# Fitting a helical minibinder to a greasy patch with an acidic rim

This site on the DUF4192 domain-containing protein from Micromonospora poses two chemical problems at once. Its aromatic and aliphatic side chains offer a surface to bury, but beside them sit carboxylates that are costly to take out of water without a polar partner. Every structure and binding outcome described here comes from computation rather than measurement.

Target sequence: YTTIFRAAGVAAVREAQRRQRRGERLDDDEVAWLSLLMTHLPVRDHAWERTDGRDRDIALWTDVLRRAEPEVAAAPGALLAFAAWRAGQGAMAAVALERTLSLHPDYSLALLLDDLLRRGVPPAELDGWPSVGMPGVIRPRRRSRRGRR

Starting binder, 78 residues: SEYTEEELEEIREEAIRILRESEVQLKDNIKNTKSPSIRRYYQSLLRLTRRNLKGEDPVSMYIFAVPGQMAIAMLEAQ

In silico complex, binder last:
Amino acid sequence: YTTIFRAAGVAAVREAQRRQRRGERLDDDEVAWLSLLMTHLPVRDHAWERTDGRDRDIALWTDVLRRAEPEVAAAPGALLAFAAWRAGQGAMAAVALERTLSLHPDYSLALLLDDLLRRGVPPAELDGWPSVGMPGVIRPRRRSRRGRR
Amino acid sequence: SEYTEEELEEIREEAIRILRESEVQLKDNIKNTKSPSIRRYYQSLLRLTRRNLKGEDPVSMYIFAVPGQMAIAMLEAQ
Repeated sequence: YTTIFRAAGVAAVREAQRRQRRGERLDDDEVAWLSLLMTHLPVRDHAWERTDGRDRDIALWTDVLRRAEPEVAAAPGALLAFAAWRAGQGAMAAVALERTLSLHPDYSLALLLDDLLRRGVPPAELDGWPSVGMPGVIRPRRRSRRGRR
Repeated sequence: SEYTEEELEEIREEAIRILRESEVQLKDNIKNTKSPSIRRYYQSLLRLTRRNLKGEDPVSMYIFAVPGQMAIAMLEAQ
């Protein structure tokens, strides 16, 4: 089932990006579907691999975040933060992370990005994320789960 | 393209079976849930389920139908 769920998530991410390139939007039900699919971390990671600091990336995740119910807003919130930071928009990244962590205080991607932003890591250090290995980068621990990555 | 016409019909029949099961579950869940946000997700899934029941491509219908059941189960566990 996880393989099929991942495939559905990959397809939904690709469609959302295709529509963004064409100046089109997902309808509310398609946003809900994408948001549910991205609660599965391999789908979120696929979306992350395809996200950079392009204006269309920021626009996509801003739109999805605004229309996602709070319960599933962590992934689009974290992806918006990543896109904004890659674009050199640190203030937007910080706002997106604060919102995400207020609703989801143990969301690992948001914790990682928040730690790096607080340390003043420049956007260039994010080149190739998430696909590139990052030796020496401390991965954040989830606040409620000791010893987990 | 990778499927025979017989295989496509089998996929369509199975997708329809799953989608109809989803429709019944979603209608019940909409009535019974106490959470407005969870109800909105059930309503979105019901509309998407009905959209897929009218679909032309059996493979696309199936690829929605199975993860749709998983999404319903995820929402029920909330």

The binder's helix 2 lies across the target's W33 and L36, reaching the acidic D27, D29 and E30 at one end and E69 and E71 at the other. Helix 3 also meets W33 and covers the target's N-terminal patch of Y1, I4, F5 and A8. Each design makes one mutation in the running best, initially the starting binder.

## The acidic rim and the N-terminal patch

Against the running best, R47Y is predicted to leave a much poorer binder. The binder's R47, on helix 2, lies against the target's D29 and forms a salt bridge with it. Tyrosine keeps the contact but makes no polar bond, so the likely cost is a carboxylate covered without compensation.

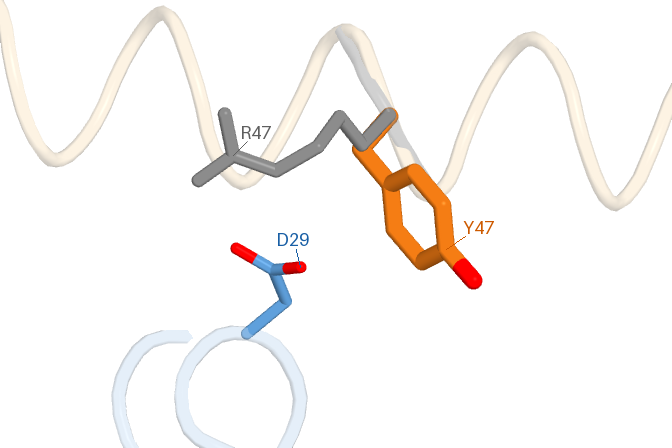
R47Y beside the target's D29, with the old side chain in gray, the new one in orange and target residues in blue. In every panel, a dashed line is a polar contact in that particular model; the description keeps to bonds found in a majority of the models.

The V66W mutant should bind far less avidly than the running best. On helix 3, V66 touches both Y1 and I4 of the target, whereas tryptophan keeps only I4. The binder's L75 picks up the target's L36, but the indole seems too bulky for the place valine fills.

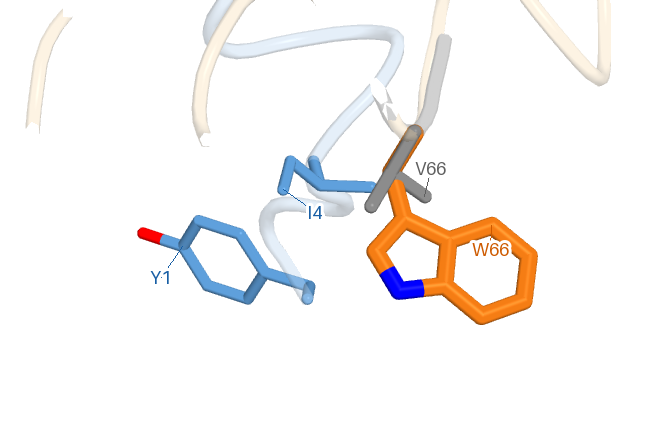
V66W with the target's Y1 and I4.

V66I, at the same position, makes a poorer binder in the prediction. Isoleucine retains the target's Y1 and I4, and the binder's L75 again gains L36, so the contacts do not explain the loss. With both larger residues faring worse, I suspect there is little spare room, and valine stays.

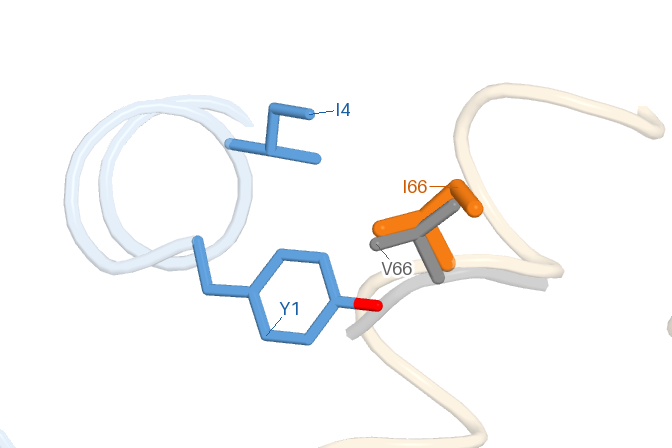
V66I with the target's Y1 and I4.

## Around the target's W33 and L36

For F64V, the predicted outcome is a large loss of affinity. The phenylalanine on helix 3 rests against the target's W33, which valine hardly reaches. Over on helix 2, L48 loses the target's D29, and R51 loses its salt bridges to D27 and E30. New contacts from the binder's I38 to E71 and L75 to L36 do not make up for this. The ring may both cover W33 and help seat the neighboring helix.

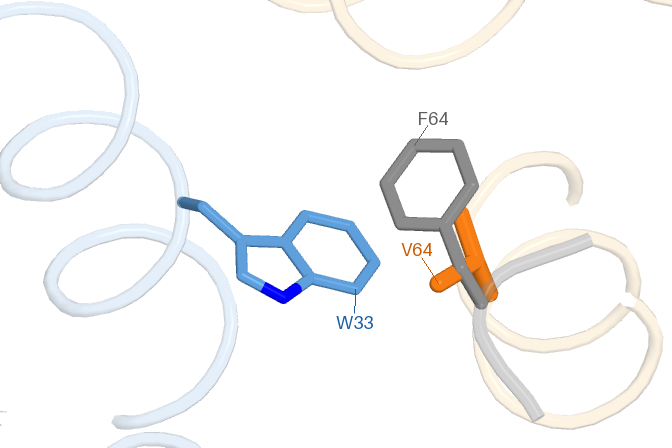
F64V next to the target's W33.

L45R is expected to yield a far looser binder. L45 sits in the middle of the helix 2 face, against the target's W33 and L36. With arginine there, the complex cannot be modelled with confidence, so there are no new contacts to interpret. Burying a charge between two hydrophobic side chains is the probable trouble, however acidic the surroundings.

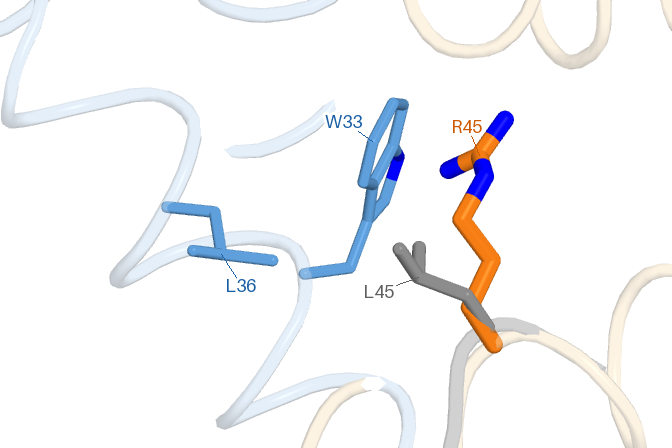
L45R laid onto the earlier design's pose, with the target's W33 and L36.

L75P is predicted to leave the binder much weaker than the running best. L75, near the end of helix 3, only grazes the target's L36, and proline instead grazes E71 as the pose shifts. The binder's A71 gains L36, but L45 loses it, M74 loses F5, and Y41 loses its hydrogen bond to the E69 backbone. Proline lacks an amide hydrogen and may distort the helix, which would explain such widespread changes.

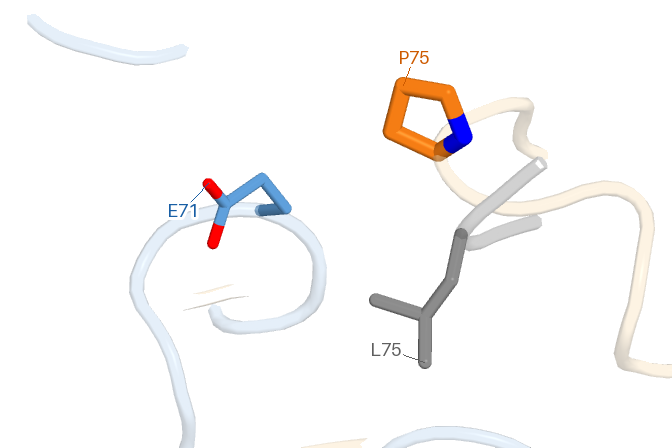
L75P with the target's E71, the old binder laid onto the new pose.

The G68A mutant should bind more avidly than the running best. Glycine and alanine at this helix 3 position both just brush the target's W33, so the contacts offer no explanation. Alanine favors a helix much more than glycine does, and it may steady the segment that presents the binder's F64, V66 and P67. G68A is carried forward.

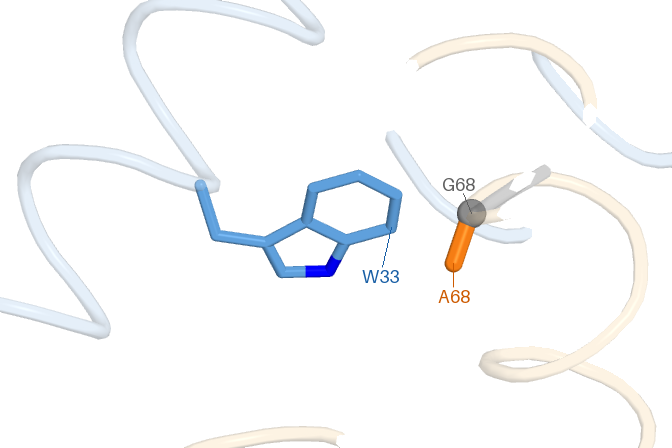
G68A near the target's W33.

## The helix 2 face

Relative to this running best, S44N makes a much poorer binder by prediction. The binder's serine sits against the target's D29 and hydrogen-bonds to it. Asparagine keeps the bond but trades the packing on D29 for A32. The binder's Y41 also occupies A32, so the longer side chain may be crowded in this setting.

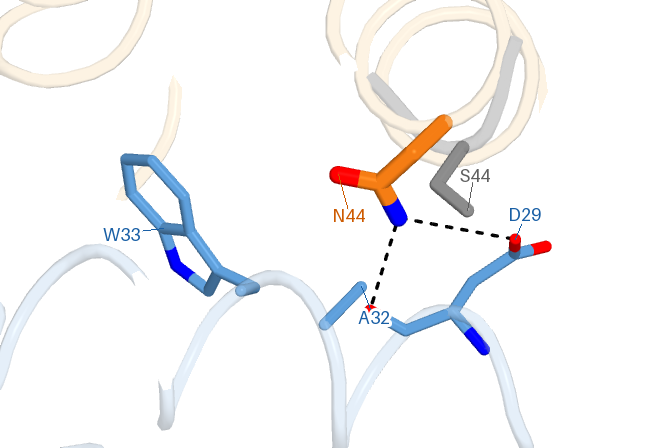
S44N with the target's D29, A32 and W33.

Y41M brings a predicted gain of affinity. The tyrosine contacts the target's A32, L36, E69 and V72, and methionine keeps all but A32. The binder's I38 now meets E71, and L75 meets L36, although both contacts have also appeared in a weaker design. A flexible hydrophobic chain plausibly fits between L36 and V72 better than a rigid ring. Y41M joins G68A in the running best.

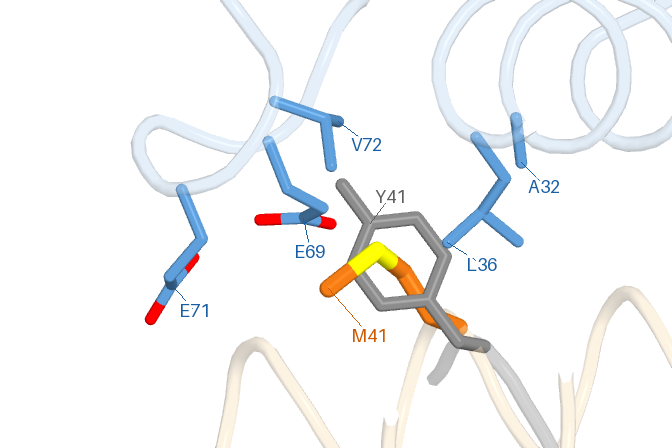
Y41M among the target's A32, L36, E69, E71 and V72.

L48F yields a looser binder in the calculation. The binder's L48 spans the target's D29 and W33, where the acidic rim meets the hydrophobic center. Phenylalanine keeps both and adds E30, but the binder's R51 loses its salt bridge to D29. The extra bulk appears to cover acidic surface at the expense of an ion pair.

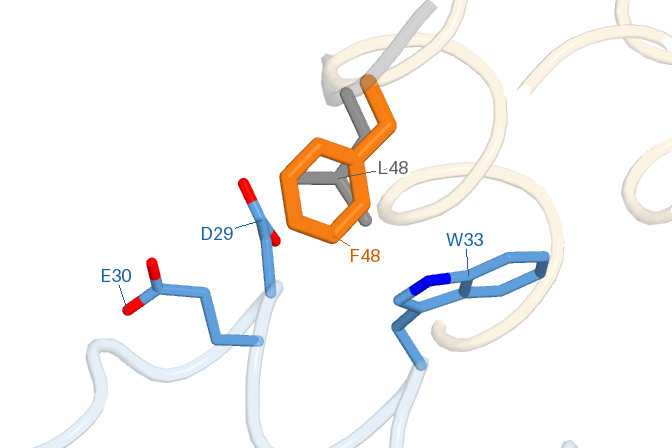
L48F with the target's D29, E30 and W33.

Against the running best, S44A is predicted to leave binding about unchanged. Alanine still touches the target's D29 but cannot hydrogen-bond to it. That bond may be worth little while the binder's R47 and R51 also serve D29, or alanine's helical preference may offset its loss. Serine is retained.

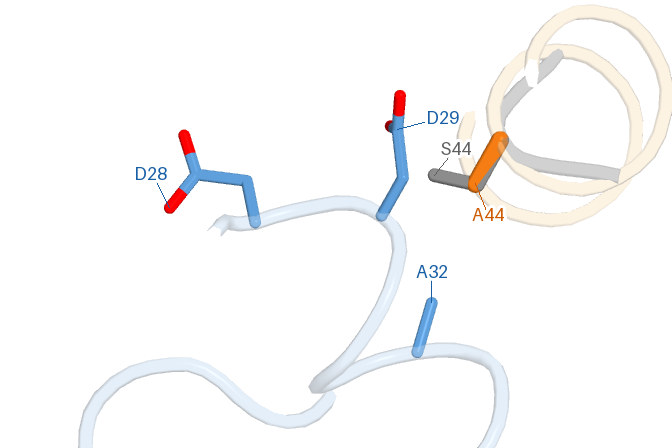
S44A with the target's D28, D29 and A32.

## Helix 3 and the edges of the site

The P67L mutant should bind less avidly than the running best. The binder's P67 nestles among the target's I4, F5, A8 and W33. Leucine loses A8, while the binder's V66 loses I4 and M41 loses L36. The compact proline ring seems to suit this hollow, and leucine may hold the surfaces slightly apart.

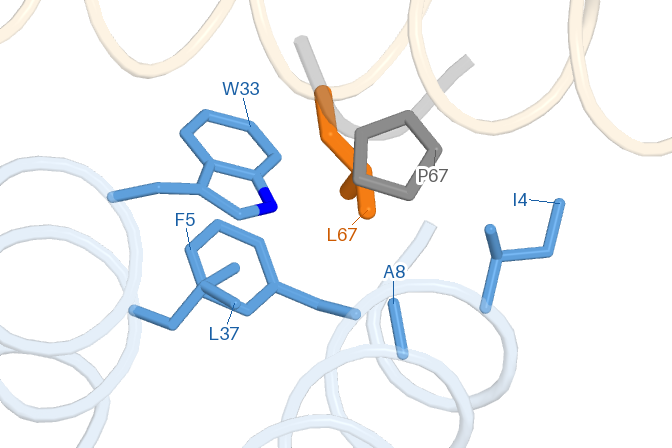
P67L among the target's I4, F5, A8, W33 and L37.

Back on helix 2, R47H makes a roughly equivalent binder in the prediction. Histidine stays against the target's D29 and replaces the salt bridge with a hydrogen bond. Set beside the tyrosine result, obtained in an earlier background, this suggests that D29 needs a polar partner here but not necessarily a full charge. Arginine stays.

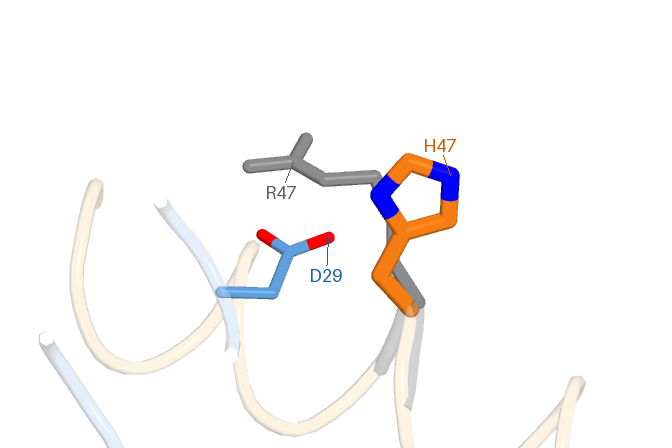
R47H beside the target's D29.

For A71G, the prediction is essentially no change in affinity. The binder's A71, on helix 3, lightly touches the target's F5 and W33, and glycine adds an equally faint contact with L36. The binder's M41 gains A32 and M74 gains L36, while L45 loses L36. These exchanges may simply cancel, and alanine is kept. Evidently the preference for alanine at position 68 does not extend along the whole helix.

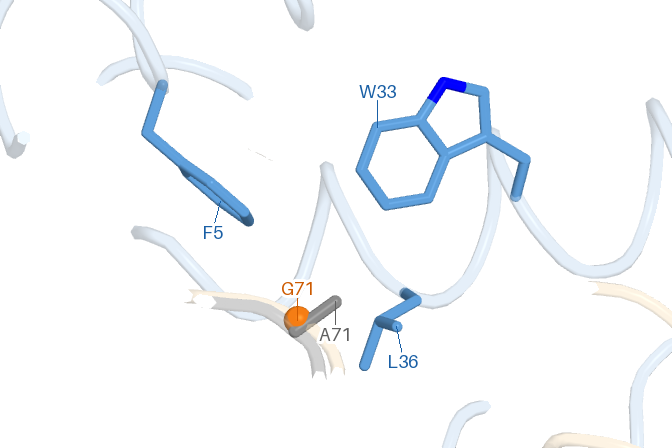
A71G with the target's F5, W33 and L36.

M70E is expected to yield a binder on a par with the running best. On helix 3, M70 lies on the target's Y1 and F5. Glutamate keeps both, adds T2, and hydrogen-bonds to that residue's side chain and backbone. Those bonds may just repay the cost of partly desolvating a charge. Methionine is retained.

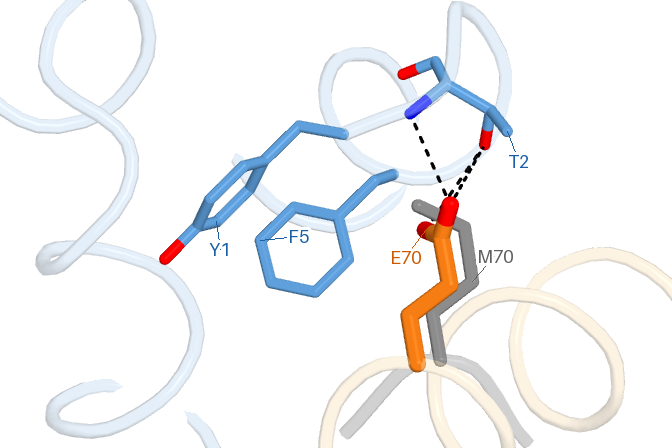
M70E with the target's Y1, T2 and F5.

S44N, now made with methionine at position 41, is predicted to leave binding about where it is. Asparagine hydrogen-bonds to the target's D29 as serine does, and this time packs against both D29 and A32. The background differs from the earlier attempt only by Y41M, which supports the idea that tyrosine and asparagine were competing for room near A32. Serine stays.

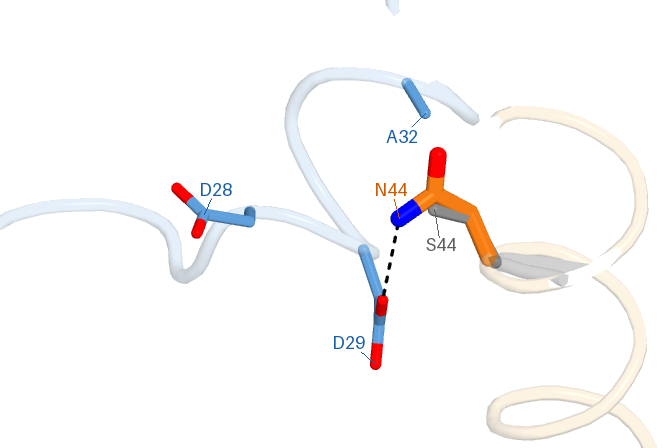
S44N with the target's D28, D29 and A32.

## The whole interface

The best design overall is Y41M+G68A. It is predicted to bind far better than the starting binder, and its interface is modelled with confidence.

Final sequence: SEYTEEELEEIREEAIRILRESEVQLKDNIKNTKSPSIRRMYQSLLRLTRRNLKGEDPVSMYIFAVPAQMAIAMLEAQ

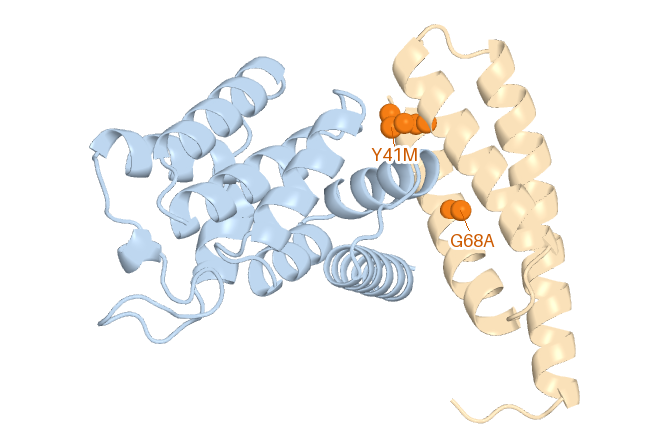
The final complex, with the target in pale blue, the binder in pale orange and the side chains that differ from the start as orange spheres.

The predictions favor a closely fitted hydrophobic center. Over the target's W33 and L36, that means leucine at binder positions 45 and 48 and phenylalanine at 64, with methionine preferred to tyrosine at 41, beside L36 and V72. On the target's N-terminal patch they favor compact residues, valine at 66 and proline at 67, with alanine rather than glycine next door at 68. Positions 70 and 71 are more forgiving.

At the rim, the favored design gives the acids polar partners. The binder's R51 pairs with the target's D27 and D29, and R40 with E69, though neither arginine was itself varied. Position 47 does well with arginine or histidine bonded to D29, and position 44 accepts serine, alanine or, alongside M41, asparagine.

The predictions argue against a charge at 45, extra bulk at 48, 66 or 67, trimming the ring at 64 to valine, proline at 75, and a side chain at 47 that covers the target's D29 without bonding to it.